# Shaping a minibinder for an E3 ubiquitin-protein ligase

The target is an E3 ubiquitin-protein ligase from eels (Anguilliformes).

Target sequence: MGTIHHKEKWDCNQYLNGKGPPAREETSYGGGMAEAIKKEVGIVGDQPDGEMKWTSLPRSLPSHLHCGTIEIEYSFKNGIQTEKHPKPGKPFTGLRATAYLPDDLEGNELLTLLKRAFDQRLTFTVASGSGGLEAVTWSDIPHCTGFNNLDPHYQKMVKQVLKSKGID

Starting binder: SNEEEMLEALDEAYDNYYARIKKADKKGRKKLLAEYKRELRRIKKKYGADEEDDVVEQAIKIGMAAFRALQQ

Folding the sequences together gives this model.
């Protein structure tokens, strides 16, 4: 009865060749106040307004049988590009995307880091889609988008990307 | 789909608006902005967008920003 029921391929997205996050311009007006604001803000990207939610699933990822799964849902409505995007004034299409983490200590740590990245507008960008209009697309933070084995290098890779953005 | 057709209509409306306000004088741009807002309302009504969908409000804000940049 110990048959492994189902083994699925790796389903982690590669780095998307999206724009890197724009750095905030730094100004030194008033000295101390400007420095305090600069320290609090960090790197901010061009992600449009959207929503990040998650829920706990009791079912395990095949690679993590001892715990459940965190299911992250990102959602973006259609919108109009701003000056931070390739074609200001033109529309973009929204996106719904799902990603998975193991519901263990390391997975919950990553969830916290991914939430910070999302709030800093770093997880998605607006770029050319296949349909002629620009669309919300993954930026350069890797996610596992399939309910299957977690890439054994994913945890290290995503932490390195996030650390390069000041998120650790 | 209905949403895709709406986005294409918004795209065409903005292109038409922007091309025209670039060549207009200050008085003409006021008329063109009013025409653009009317066209956006017509698009919203034609495609049945709910009040909760704020894409038309975004389009208005960007169109007003273009208007202000050209008036200066």
């Amino acid at each position: 009865m110990g048959t492994i029921h189902h083994k699925e391929k790796w389903d982690c997205n590669q780095y998307l060749n999206g724009k890197g996050p724009p750095a905030r311009e730094e100004t030194s007006y008033g000295g101390g106040m400007a420095e305090a604001i600069k320290k609090e803000v960090g790197i901010v990207g061009d992600q449009p307004d959207g929503e990040m939610k998650w829920t706990s699933l009791p079912r395990s990822l095949p690679s993590h049988l001892h715990c459940g799964t965190i299911e992250i849902e990102y959602s973006f409505k259609n919108g109009i590009q701003t000056e931070k995007h390739p074609k200001p004034g033109k529309p973009f299409t929204g996106l719904r995307a799902t990603a998975y983490l193991p519901d263990d200590l390391e997975g919950n740590e990553l969830l916290t880091l991914l939430k910070r990245a999302f709030d800093q507008r770093l997880t998605f960008t607006v770029a050319s889609g296949s349909g002629g209009l620009e669309a919300v697309t993954w930026s350069d933070i890797p996610h596992c988008t399939g309910f299957n084995n977690l890439d054994p290098h994913y945890q290290k890779m995503v932490k390195q990307v996030l650390k390069s953005k000041g998120i650790d | 789909s209905n949403e895709e057709e709406m986005l294409e209509a918004l795209d065409e409306a903005y292109d038409n608006y922007y091309a025209r306000i670039k060549k207009a004088d200050k008085k003409g741009r006021k008329k063109l902005l009013a025409e653009y807002k009317r066209e956006l309302r017509r698009i919203k009504k034609k495609y049945g967008a709910d009040e909760e969908d704020d894409v038309v409000e975004q389009a208005i804000k960007i169109g007003m920003a273009a208007f202000r940049a050209l008036q200066q």

All structures and binding changes described here are computational predictions, not laboratory observations.

## The faces of helices 1 and 3

Q: What happens when the binder takes Leu7 to Gln in helix 1 and Ala59 to Lys in helix 3?

A: Predicted binding is far weaker, and the variant cannot be placed reliably. Leu7 originally rests against target Asn78, Pro91 and Leu133, and Ala59 against target Ile80. Polar or charged replacements probably suit these largely greasy surfaces poorly.

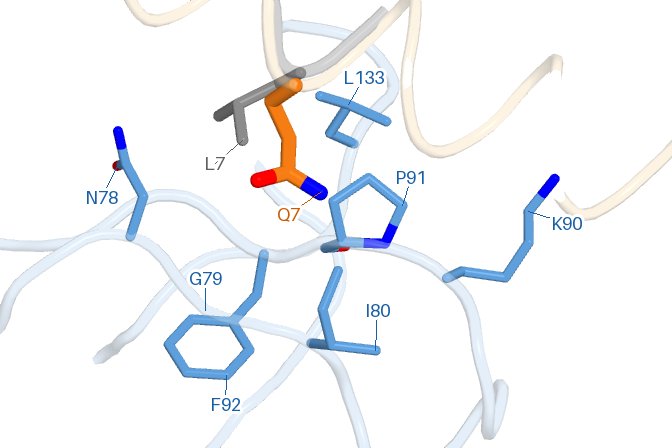
Leu7 to Gln, overlaid on the earlier pose near Asn78, Pro91 and Leu133, with the old side chain gray, the new orange and target residues blue. Each close-up shows one of several predicted models, with close polar atoms joined by dashes; the text counts only contacts that most of the models share.

Q: How about Asp11 to Asn and Tyr14 to Phe, both in helix 1?

A: The pair ranks far lower, with no dependable binding position. Asn cannot keep Asp11's salt bridge to target Lys90, and Phe lacks the hydroxyl of Tyr14, which lies against target Gly89. Either loss could matter.

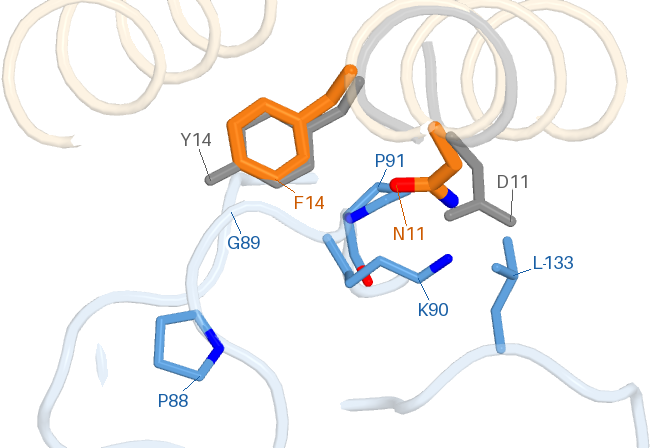
Asp11 to Asn and Tyr14 to Phe, overlaid near target Gly89, Lys90 and Pro91.

Q: What do Glu4 to Met and Asp11 to Ser do in the same helix?

A: They come out ahead in the prediction, making this the current lead. Met4 reaches target Thr93, where Glu4 had no lasting contact. Ser11 trades the salt bridge to target Lys90 for a hydrogen bond, keeping target Pro91 but losing Leu133. The binder's Asp15, already paired with that lysine, now nestles against it. Either mutation could be responsible.

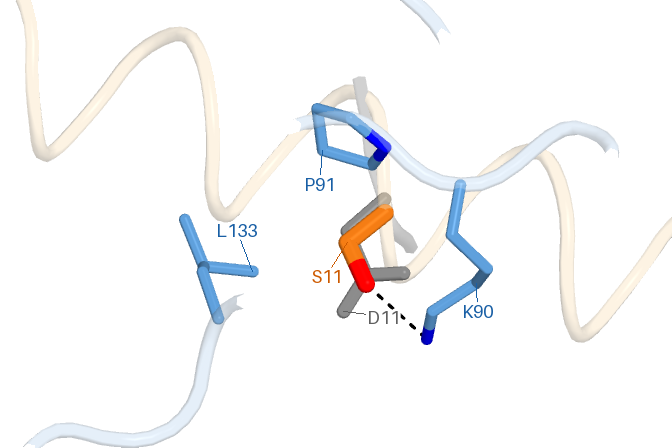
Asp11 to Ser beside target Lys90, Pro91 and Leu133.

Q: What about Ser11 to Trp, with Val55 to Met in helix 3?

A: This variant ranks lower. Trp11 lies against target Lys90 and Pro91, but Lys90 loses both its hydrogen bond to binder position 11 and its salt bridge to binder Asp15. Met55 gives up valine's contact with target Ile80. These losses seem to outweigh new contacts with target Glu83 and Pro88.

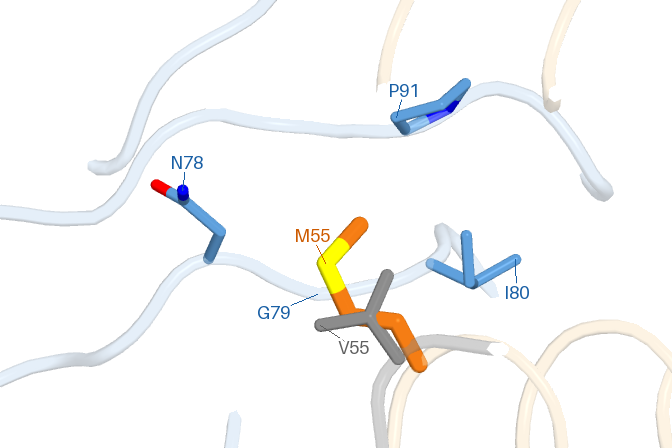
Val55 to Met beside target Asn78, Gly79 and Ile80.

Q: How does Val55 to Ala fare alongside the loop mutation Glu52 to Arg?

A: It is predicted to bind much more weakly. Val55 covers target Asn78, Gly79 and Ile80, whereas alanine only grazes Ile80. The binder shifts, and its Ser11 loses the hydrogen bond to target Lys90. Position 52 has no regular partner either way, so the smaller side chain at 55 is the likelier cause.

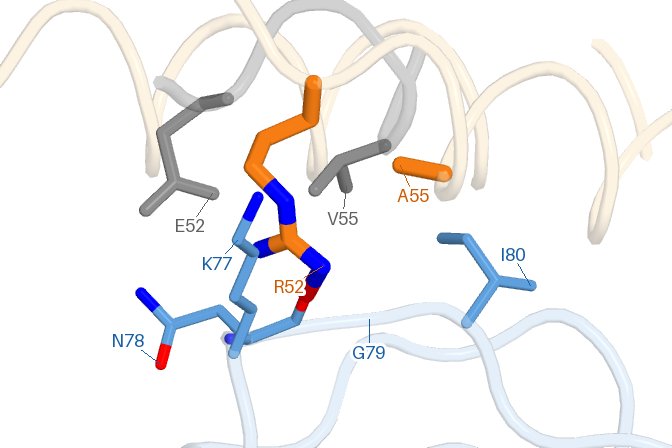
Val55 to Ala and Glu52 to Arg, with target Lys77, Asn78, Gly79 and Ile80.

## Along helix 1

Q: Where do Ser11 to Tyr and Tyr14 to Ile leave the design?

A: Far behind in the prediction, without a trustworthy complex. Tyrosine may crowd the spot where serine bonds to target Lys90, while branched isoleucine may fit over target Gly89 less well than a flat ring.

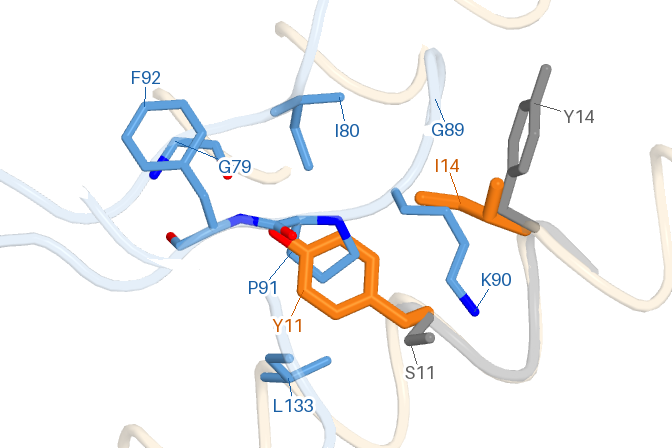
Ser11 to Tyr and Tyr14 to Ile, overlaid near target Gly89, Lys90 and Pro91.

Q: And Glu3 to Ile with Tyr14 to Leu?

A: These are predicted to be very damaging, leaving the binder's placement uncertain. Glu3 only brushes target Asn78 in the current lead, so suspicion falls more on removing the ring from target Gly89.

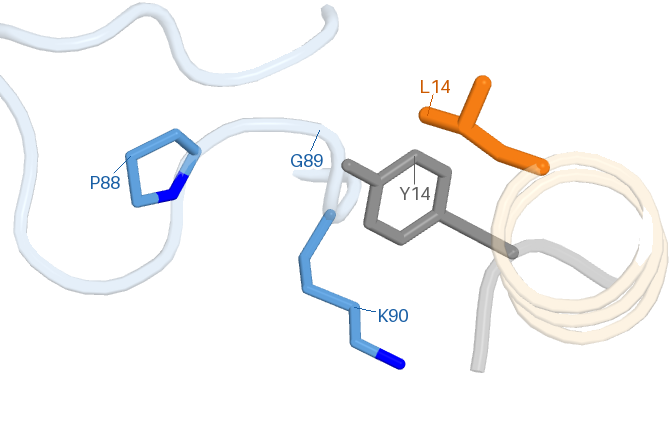
Tyr14 to Leu beside target Pro88, Gly89 and Lys90.

Q: What follows from Glu8 to Leu, plus Glu35 to Asp in helix 2?

A: Predicted binding is weaker. Leu8 gains a contact with target Leu133 that glutamate lacked, while neither residue at 35 engages the target. The contacts do not explain the decline.

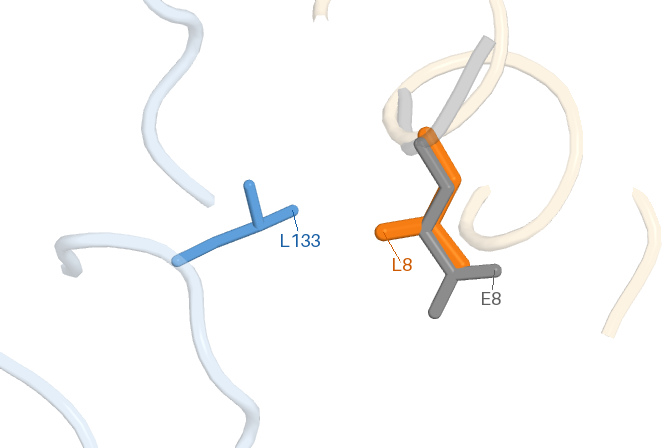
Glu8 to Leu beside target Leu133.

Q: What if aromatic rings arrive through Leu7 to Phe and Ala59 to Tyr?

A: The variant ranks far lower, and no convincing arrangement emerges. In the current lead, Leu7 fits among target Asn78, Pro91, Thr93 and Leu133, and Ala59 meets target Ile80. The rings may be too bulky for one or both sites.

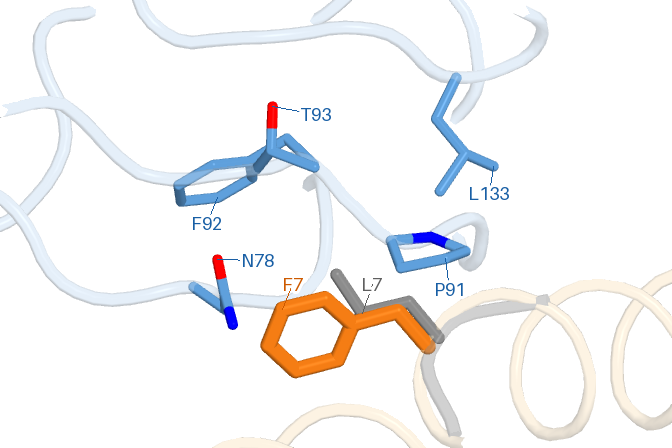
Leu7 to Phe, overlaid near target Asn78, Pro91, Thr93 and Leu133.

Q: How does Leu7 to Tyr do with Glu52 to Leu in the loop?

A: Predicted binding is again much weaker, with the geometry unresolved. Since Glu52 has no stable target contact, the simpler reading is that the patch around target Pro91 prefers leucine to a ring.

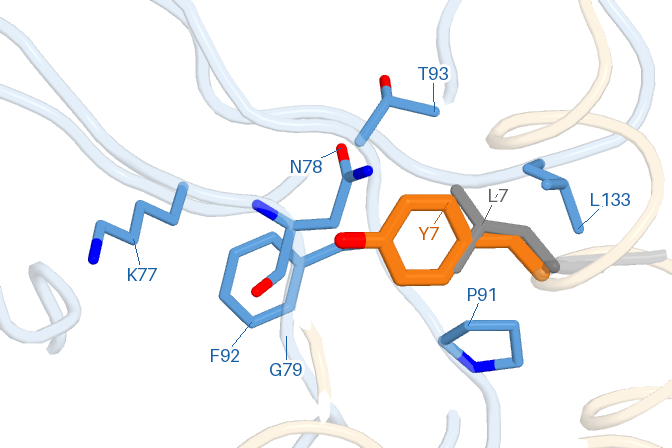
Leu7 to Tyr, overlaid near target Asn78, Pro91 and Thr93.

## Across the two-helix surface

Q: What is the effect of Asp15 to Ile in helix 1 with Ala59 to Lys in helix 3?

A: The combination is predicted to be severely damaging and cannot be positioned with confidence. Isoleucine removes the salt bridge to target Lys90, and lysine puts a long, charged chain where alanine met target Ile80. Both are plausible costs.

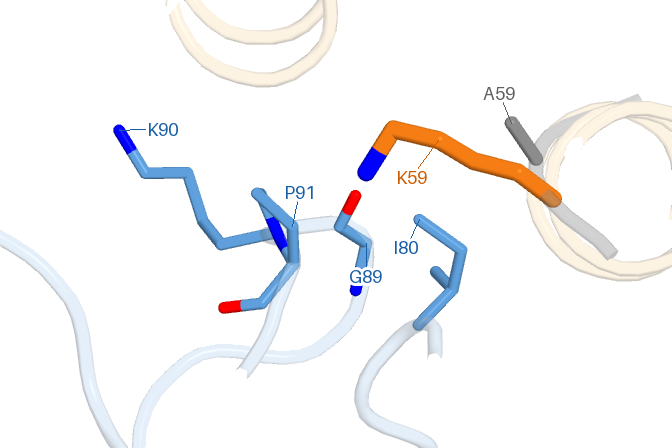
Ala59 to Lys, overlaid near target Ile80, Gly89, Lys90 and Pro91.

Q: What about adding positive charge with Tyr14 to Arg and, in helix 3, Ile62 to Lys?

A: This comes out far behind in the prediction, with no clear binding mode. Both original residues touch target Gly89, and Ile62 also meets target Ile80 and Thr82. The replacements may spoil that packing and repel target Lys87 and Lys90.

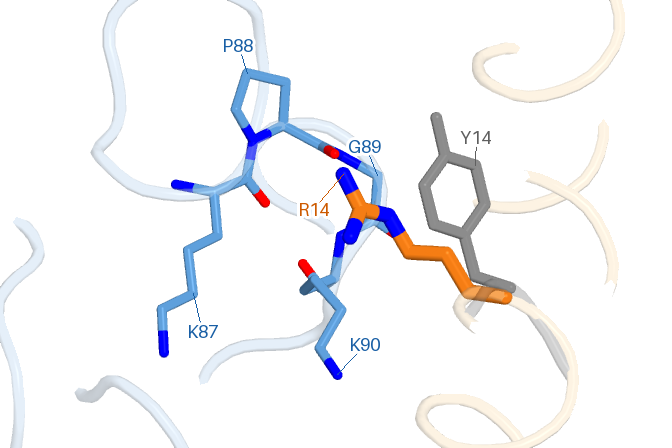
Tyr14 to Arg, overlaid near target Lys87, Pro88, Gly89 and Lys90.

Q: How do the neutral amides of Leu7 to Gln and Tyr14 to Asn compare?

A: They rank far below the current lead and yield no reliable complex. Even without added charge, losing nonpolar surface against target Pro91 and Gly89 appears costly.

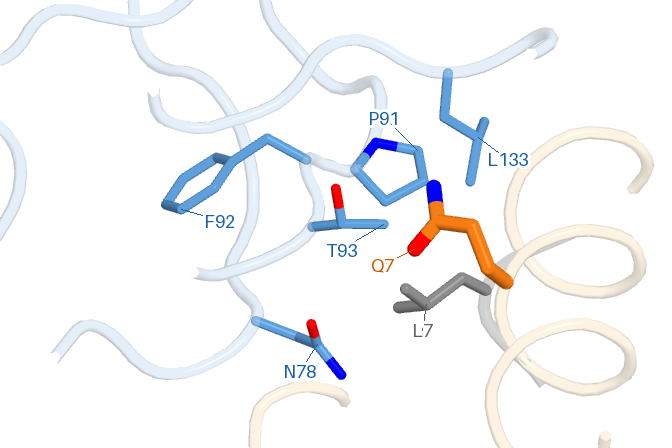
Leu7 to Gln, overlaid near target Asn78, Pro91 and Leu133.

Q: What comes of Glu51 to Asp in the loop and Val55 to Leu in helix 3?

A: The variant is predicted to bind more tightly and becomes the current lead. Leu55 keeps valine's contacts with target Asn78, Gly79 and Ile80, perhaps filling the space better. Asp51 makes a new, faint contact with target Lys77, so it may share the credit.

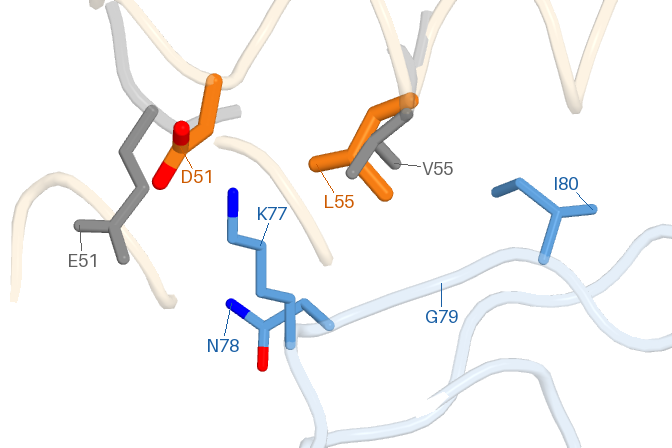
Val55 to Leu and Glu51 to Asp beside target Lys77, Asn78, Gly79 and Ile80.

Q: And Asp15 to Ser, with Gln58 to Arg in helix 3?

A: Predicted binding is far weaker, and the placement is doubtful. Serine gives up the charge pairing with target Lys90. Gln58 lies against target Ile80 and hydrogen-bonds to its backbone, a fit arginine may not reproduce.

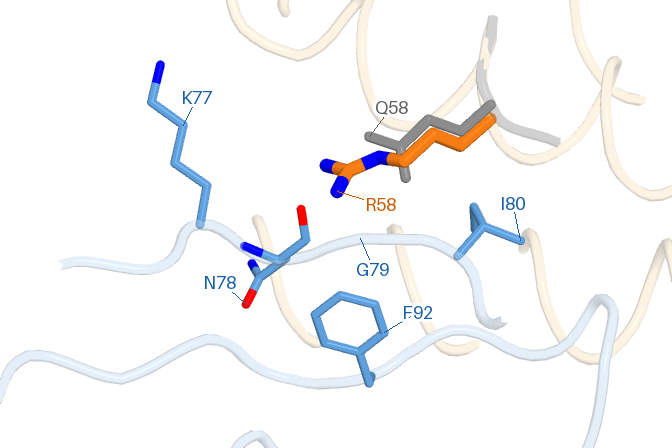
Gln58 to Arg, overlaid near target Asn78, Gly79 and Ile80.

Q: What happens when helix 1 takes Glu3 to Ser and Asp15 to Gln?

A: The design ranks much lower, with no settled position on the target. In the current lead, Glu3 hydrogen-bonds to target Asn78, which serine may be too short to reach. Gln15 is polar but cannot form a salt bridge, again suggesting that target Lys90 needs an acidic partner.

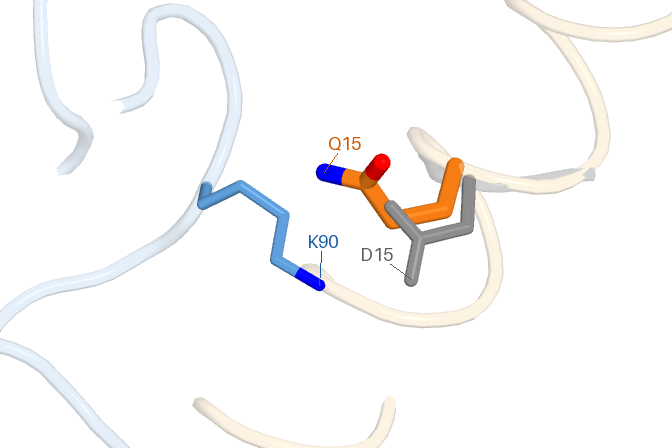
Asp15 to Gln, overlaid near target Lys90.

## The loop and the starts of the helices

Q: What do Asp51 to Glu, a reversion, and Leu55 to Gln bring?

A: They are predicted to be highly damaging. Glu51 loses the light touch on target Lys77, and Gln55 exchanges leucine's packing for a hydrogen bond to the backbone of target Asn78. The binder moves, taking its Ala59 and Ile62 off target Ile80. The new bond apparently cannot replace that hydrophobic cover.

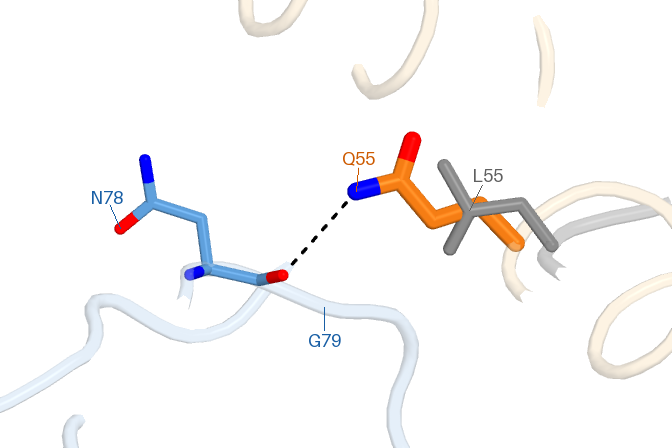
Leu55 to Gln near target Asn78 and Gly79, with the old binder overlaid on the new pose.

Q: How about Asn2 to Arg in helix 1 and Asp50 to Pro in the loop?

A: This variant ranks higher and becomes the current lead. Neither position holds a target contact before or after. Elsewhere, binder Leu10 gains target Pro91, and binder Tyr14 reaches target Lys87 and hydrogen-bonds to the backbone of target Pro88. Binder Leu7 leaves target Leu133, while target Lys90 loses its hydrogen bond to binder Ser11 and its packing with Asp15, though the salt bridge stays. Proline might stiffen the loop and adjust the helices, but the cause is uncertain.

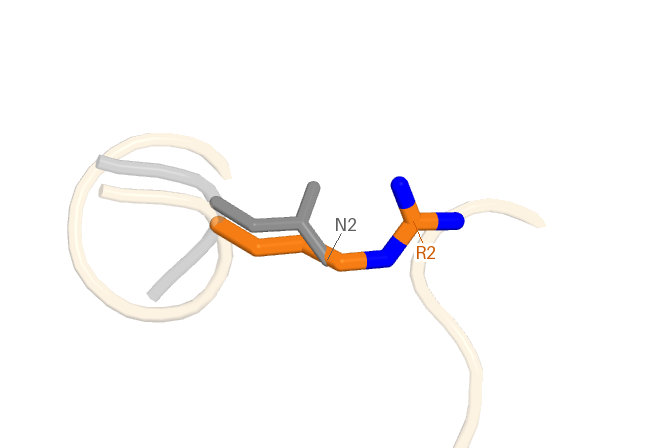
Asn2 to Arg, with the old binder overlaid on the new pose and no target residue close enough to draw.

## The whole interface

That last variant is the best overall, ranking far above the start with a confidently predicted interface. It carries Asn2 to Arg, Glu4 to Met, Asp11 to Ser, Asp50 to Pro, Glu51 to Asp and Val55 to Leu.

Final binder: SREMEMLEALSEAYDNYYARIKKADKKGRKKLLAEYKRELRRIKKKYGAPDEDDLVEQAIKIGMAAFRALQQ

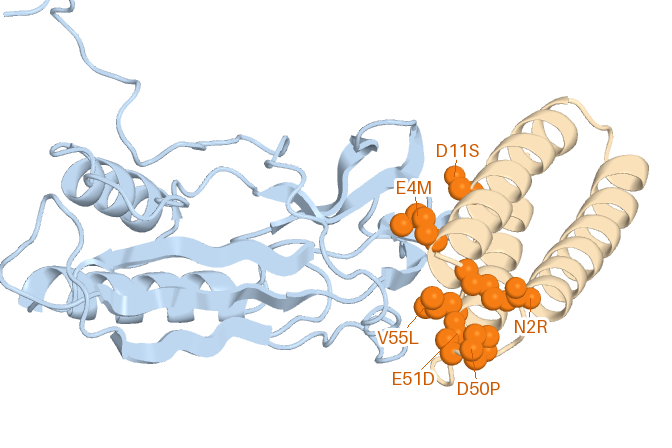
The final complex, with the target pale blue, the binder pale orange and side chains that differ from the start as orange spheres.

Because mutations come in pairs, individual preferences are inferred. On binder helix 1, the predictions favor leucine at 7 and a small serine at 11 against target Pro91, joined by Leu10. They also favor tyrosine at 14 along target Lys87 to Lys90, and an acid at 15 for that Lys90. Binder Glu3 and Met4 extend the interface to target Asn78 and Thr93.

On helix 3, they favor close packing around target Ile80, from leucine at 55, glutamine at 58, a small alanine at 59 and isoleucine at 62.

The predictions argue against aromatic or polar residues at binder position 7, rings at 11, replacing Tyr14, neutralizing Asp15, shrinking position 55 or making it polar, and positive charge at 58, 59 or 62.